The target is an Exiguobacterium protein containing a type 2/3 EIIB domain of the phosphotransferase system, which bacteria use to import and phosphorylate sugars.

Target sequence, possibly one domain of the protein: MNVYIACPCGFVTSAMAAKLFAEACSGKLSCVIQHGTYRDIPEDVDWIIYQAGTETVDHPTAHVRSVRHMLSLTEYRQLVEEWVNAYET

Starting minibinder, 91 residues: SLLKEAEIDVIIDVDDPNITRDKVIDAMLKKSARALEEARDADRVKIDIYLRKKGKEYPAVNLVWVYVDGEAQNPAAKGMGKEEFENVLAN

In silico complex, binder last:
């Protein structure tokens, strides 16, 4: 499962967000996680996470979800639980 | 009563010649989490993160966390870009 974390902010902040999301996935989802700007979103990504209120993100095939805080582990854990539960029931 | 605010500076020492990007980001995350826990009674926490190399401090990230009813703002618009980050680690 390929996940892209889109951040309009600096590189360091997006790298921090990616590591938090990787922690949230640990033991629950097998993910390949990329991060960068909205311009660098891969065509073959399954999921895109972005910060609400910044830009509208659109993608022809990927699932797109917003979070209020790019550095909130709690929000990433909630998102992972939703994805796991959606595929089990 | 008054809004309680906490301001915390986090300094990450990167003088180790074997330092890596992943180790630095992990340190930033760990120290930020500790700062948030120490300030858990605050309504708003501001965390400024600096890299320190050879006695110099470089601003890397400015983080504002809001716990009560606001949105987190990521003030890293003036944060460190990829080239600057990698140059500090390499030099």
């Amino acid at each position: 499962m390929n996940v892209y974390i889109a951040c309009p902010c600096g590189f360091v902040t997006s790298a921090m967000a990616a590591k938090l999301f990787a922690e949230a996935c640990s033991g629950k989802l097998s993910c390949v996680i990329q991060h960068g700007t909205y311009r660098d979103i891969p065509e073959d990504v399954d999921w895109i996470i972005y910060q609400a209120g910044t830009e509208t993100v659109d993608h022809p095939t990927a699932h797109v979800r917003s979070v209020r805080h790019m550095l909130s582990l709690t929000e990433y854990r909630q998102l992972v639980e939703e994805w796991v539960n959606a595929y089990e029931t | 009563s008054l809004l309680k605010e906490a301001e915390i500076d986090v300094i990450i020492d990167v003088d180790d010649p074997n330092i890596t990007r992943d180790k630095v980001i992990d340190a930033m995350l760990k120290k930020s989490a500790r700062a948030l826990e120490e300030a858990r009674d605050a309504d708003r926490v501001k965390i400024d993160i600096y890299l320190r190399k050879k006695g110099k401090e470089y601003p890397a990230v400015n983080l504002v966390w809001v716990y009560v009813d606001g949105e987190a703002q990521n003030p890293a618009a003036k944060g460190m870009g990829k080239e600057e980050f990698e140059n500090v680690l390499a030099n």

The target site comprises the helical residues F11, V12, T13, A15, M16, K19 and L20, and the loop residues C9, G10, H69, L71 and S72. Initially, the binder's first helix lies along target V12 to L20, its third and fourth strands reach target V12, H69 and L71, and its second helix meets target F11 and V12.

All structures and binding outcomes here are computed, not measured. Each variant is built from and compared with the best design so far, called the reference.

## Variant 1: N74P, F85W

With N74P in strand 4 and F85W in helix 2, predicted affinity is higher. Binder N74 only grazes target T13 and Q51, whereas proline rests against target Q51 and R68. The larger ring at 85 still covers target F11 and V12. Binder M80 gains contact with target V12, while binder R21 leaves target F11. Both edits enter the reference, though this comparison cannot divide the credit.

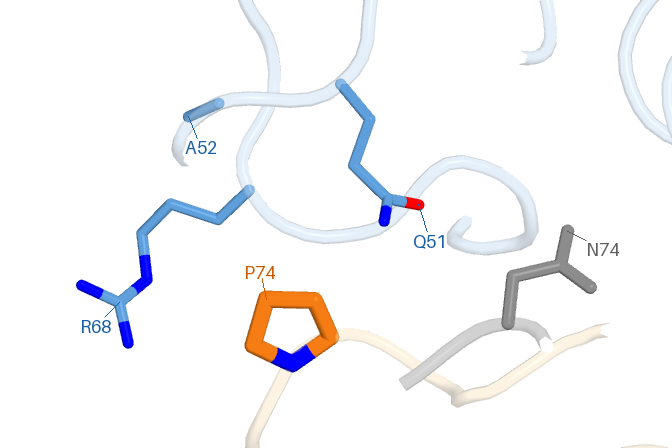
N74P beside target Q51, A52 and R68 (blue), with the old side chain (gray) overlaid on the pose of the new one (orange). In every panel, a dashed line is a polar contact in that particular model; the discussion ignores those that don't recur across predictions.

## Variant 2: L29M, L63P, P74K, K82R

Combining L29M, L63P, P74K and K82R is computed to be strongly unfavorable. In the reference, these residues touch much of the site, including target F11, M16, Q51 and L71. The variant cannot be placed reliably, so its contacts are unknown. Proline lacks a backbone NH and may disrupt strand 3 at position 63, but any of the edits could contribute.

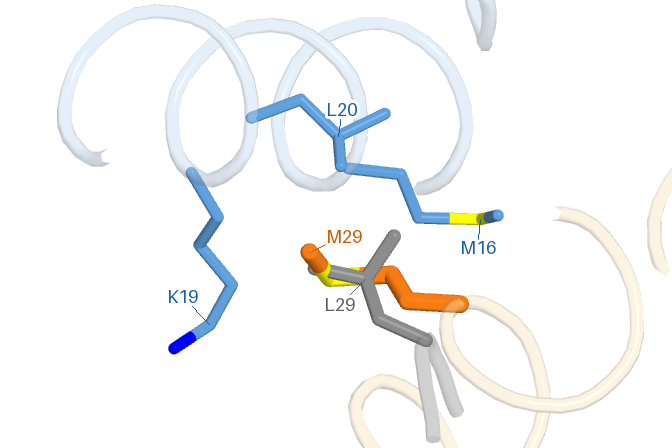
L29M with target M16, K19 and L20.

## Variant 3: A76Y, K78E

The strand 4 edits A76Y and K78E are predicted to be harmless, but bring no gain and are not kept. Neither residue at 76 holds a steady target contact, and position 78 only brushes target C9, plus T13 as glutamate. Such marginal contact may explain why a charge reversal is tolerated.

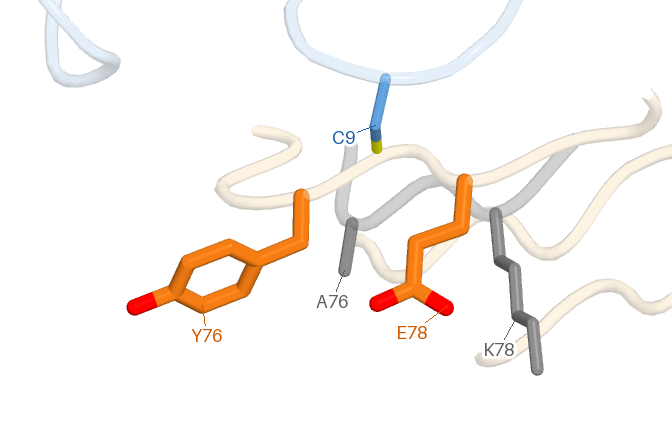
K78E and A76Y with target C9.

## Variant 4: K82L

On its own, K82L in helix 2 lowers predicted affinity, so lysine stays. Both side chains lie against target F11. Elsewhere, binder D26 loses its packing against target K19, but the contacts offer no clear explanation.

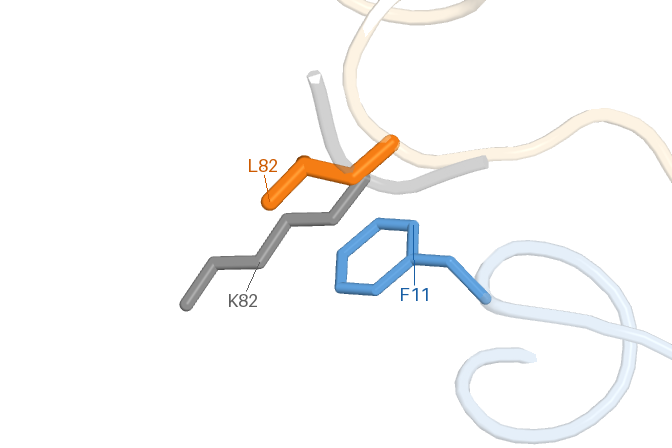
K82L beside target F11.

## Variant 5: P75Q

The P75Q variant is predicted to bind more tightly and becomes the reference. Glutamine gives up most of the contact that this strand 4 proline makes with target H69. Neighboring binder P74 now hydrogen-bonds to H69 through its backbone and packs against target H69 and L71, while binder L63 and W65 lose packing there. Removing one of two consecutive prolines may let the strand settle better against the target loop.

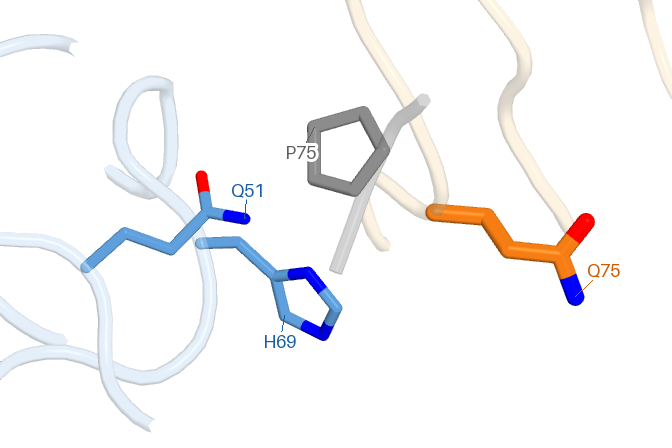
P75Q with target Q51 and H69.

## Variant 6: D26F, K78E, G79A, K82E

Together, D26F, K78E, G79A and K82E are predicted to be very harmful, and no reliable complex emerges. Phenylalanine cannot preserve the salt bridge from binder D26 to target K19. Binder G79 forms a backbone hydrogen bond with target C9, a close approach that an added methyl group might obstruct. Neither possibility can be separated from the two charge reversals.

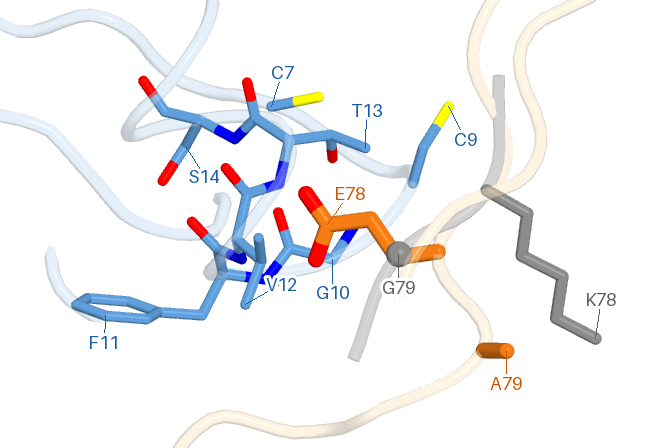
K78E and G79A laid onto the reference pose, with target C7, C9, G10, F11, V12, T13 and S14.

## Variant 7: L63F, P74D

Predicted affinity is lower with L63F and P74D. On strand 3, phenylalanine makes fuller contact with target L71 than leucine does. Aspartate at 74 hydrogen-bonds to target H69 and the M70 backbone, but loses proline's packing against target L71 and S72. The new bonds may not repay that loss and the cost of partly burying a charge, although L63F could also be responsible.

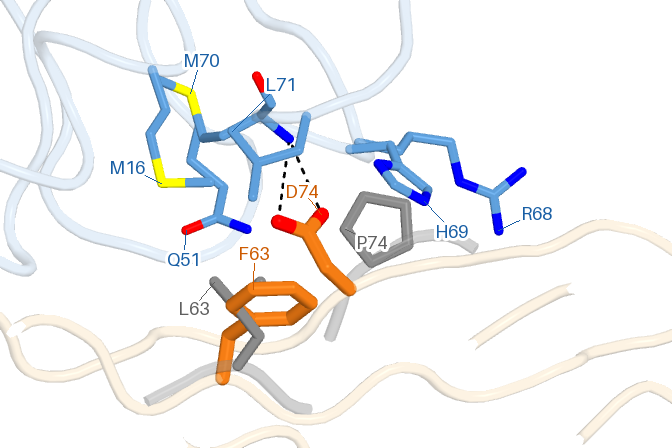
P74D and L63F with target M16, Q51, R68, H69, M70 and L71, the old binder overlaid on the new pose.

## Variant 8: W85F

The reversion W85F is computed to be unfavorable. Either ring contacts target F11 and V12, and binder R21 returns to F11 when the ring is smaller. This single edit shows that tryptophan is preferred here, probably because it covers more of the hydrophobic patch.

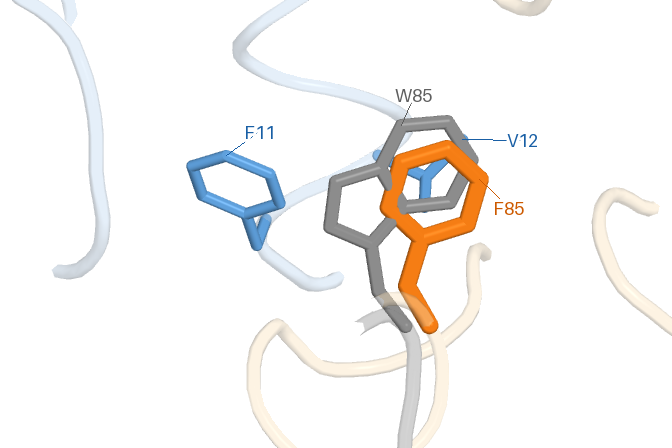
W85F beside target F11 and V12.

## Variant 9: D26F, L29M, P74D, A77G

A variant carrying D26F, L29M, P74D and A77G is predicted to bind far more weakly. Its placement is uncertain, leaving only the old contacts as a guide. The edits remove a salt bridge to target K19, alter the leucine lying against target M16, K19 and L20, and replace the proline at target H69. Glycine at 77 may also loosen strand 4.

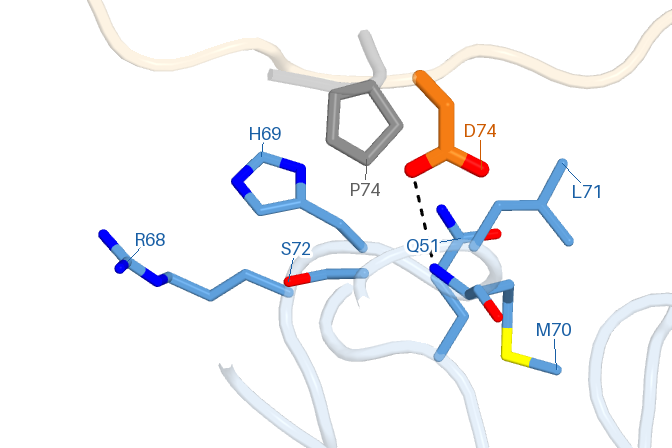
P74D with target Q51, R68, H69, M70, L71 and S72.

## Variant 10: D26I, M80Y

Predicted affinity falls sharply with D26I in helix 1 and M80Y in a loop. Isoleucine forfeits the salt bridge and scarcely reaches target K19. Binder M80 hydrogen-bonds to the backbone of target F11 and V12 through its own backbone and packs against V12, whereas tyrosine merely skims both. The bulky ring may displace the loop, but either edit could account for the decline.

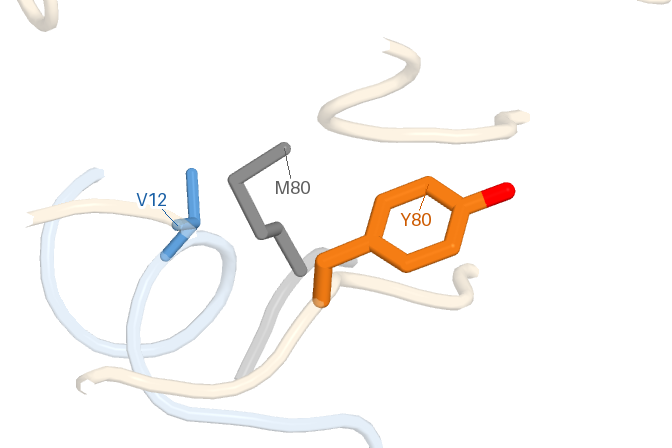
M80Y beside target V12.

## Variant 11: A76Y

Alone, A76Y leaves predicted affinity about the same and is not adopted. Neither side chain steadily touches the target, so the added aromatic surface apparently goes unused. A new contact between binder A77 and target C9 brings no evident benefit.

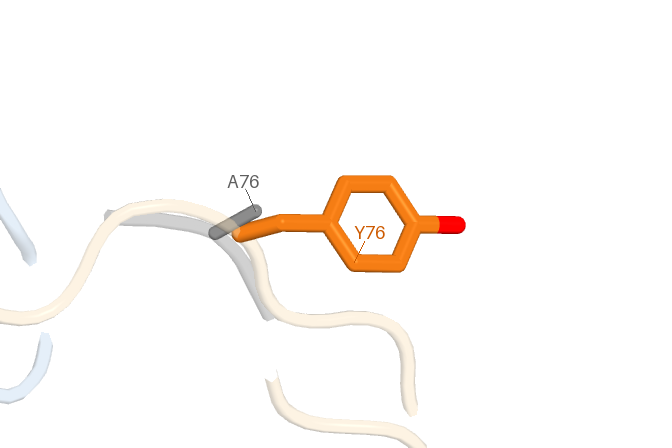
A76Y, with no target residue near enough to draw.

## Variant 12: D22E, V61P

The pair D22E and V61P is computed to be highly unfavorable, with no dependable binding arrangement. In the reference, binder D22 forms a salt bridge with target K19, and binder V61 contacts target V12 and M16. Glutamate retains the charge, so a proline distorting strand 3 is the likelier cause, though it is not tested alone.

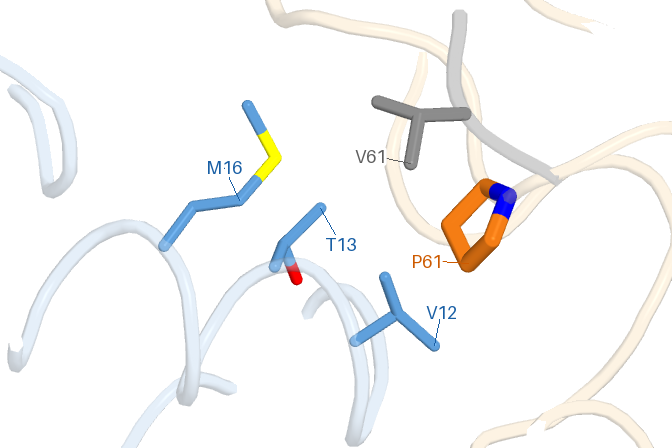
V61P laid onto the reference pose, with target V12, T13 and M16.

## Variant 13: M28I, S32M, K78E, K82L

The combination of M28I, S32M, K78E and K82L is predicted to be helpful, and all four edits enter the reference. In helix 1, methionine at 32 reaches target M16, where serine makes no steady contact. Isoleucine at 28 keeps target M16 but, like binder V61, loses target V12. Contacts at 78 and 82 are unchanged, and the backbone of binder G79 gains a hydrogen bond to target T13.

Fuller burial of target M16 is a plausible explanation, though no edit is isolated. K82L, unfavorable alone in an earlier reference, may be either outweighed or better accommodated here.

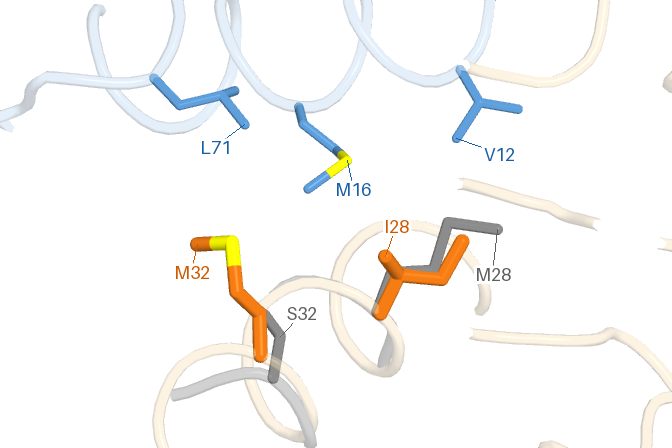
M28I and S32M with target V12, M16 and L71.

## Variant 14: I25L, M32Q

With I25L and M32Q in helix 1, predicted affinity is much lower. Leucine keeps target A15 and K19 but loses M16, and the polar glutamine also leaves M16. Binder D26 loses packing against target K19 as well. Both edits uncover the same target methionine, supporting the inference that its burial matters.

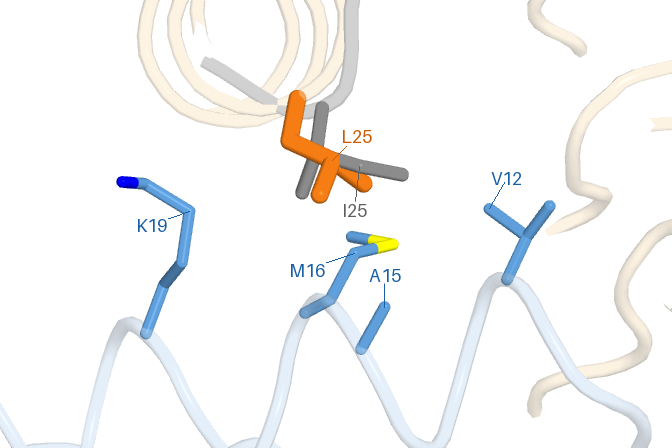
I25L with target V12, A15, M16 and K19.

## Variant 15: M80A

The loop edit M80A is predicted to be harmful. Alanine preserves the backbone hydrogen bonds to target F11 and V12 but loses the packing against V12. The methionine side chain therefore appears to contribute in its own right.

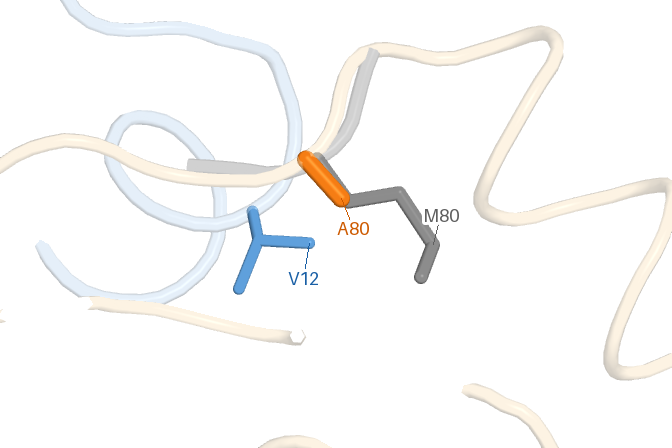
M80A beside target V12.

## Variant 16: W65F, P74F, L82K, W85F

After W65F, P74F, L82K and W85F, the design is predicted to bind much more weakly. Phenylalanine at 74 touches target Q51 and L71 but lacks proline's backbone hydrogen bond to target H69, and binder G79 loses its bonds to target C9 and T13. The other edited positions keep their partners, and gains elsewhere do not compensate. A shifted strand 4 may add to the cost already seen for W85F.

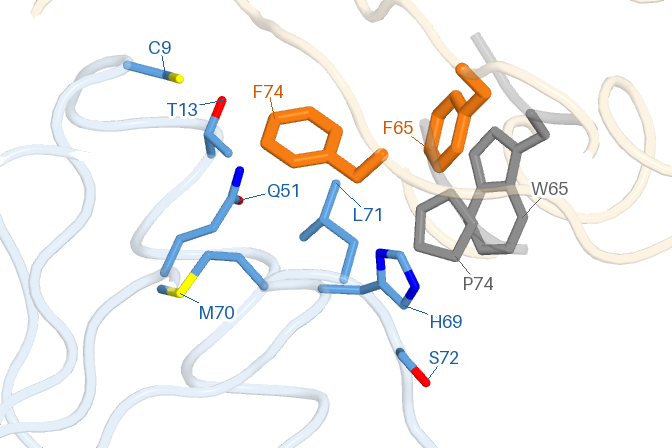
P74F and W65F with target C9, T13, Q51, H69, M70, L71 and S72.

## The resulting design

Variant 13 is the best overall. It carries M28I, S32M, N74P, P75Q, K78E, K82L and F85W, with a confidently modelled interface and much higher predicted affinity than the start.

Final sequence: SLLKEAEIDVIIDVDDPNITRDKVIDAILKKMARALEEARDADRVKIDIYLRKKGKEYPAVNLVWVYVDGEAQPQAAEGMGLEEWENVLAN

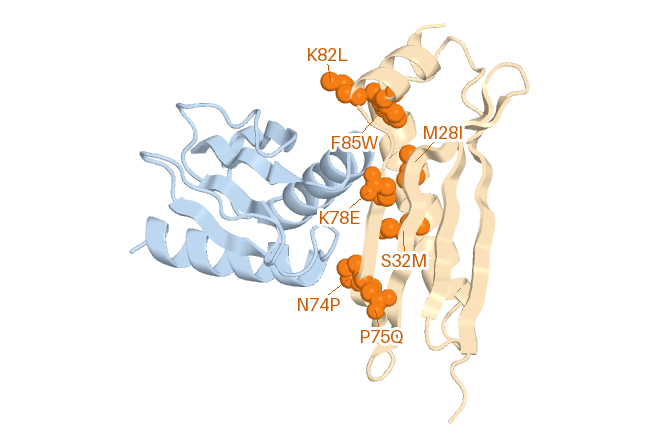
The final complex, with the target pale blue, the binder pale orange and side chains that differ from the start as orange spheres.

The predictions favor a binder that surrounds target M16 with nonpolar side chains, here I25, I28, L29, M32 and V61, while acidic D22 and D26 pair with target K19. Over target F11 and V12, they prefer tryptophan to phenylalanine at binder position 85, and methionine to alanine at 80. Backbone hydrogen bonds complete the interface: binder G79 and M80 engage the target between C9 and T13, and binder P74, with glutamine beside it, engages target H69.

Binder positions 76 and 78 tolerate the edits tried. The changes to avoid, with the caution that each is seen only alongside other edits, are prolines in strand 3, loss of the acid at 26, replacement of P74, added bulk at 79 or 80, and helix 1 side chains that withdraw from target M16.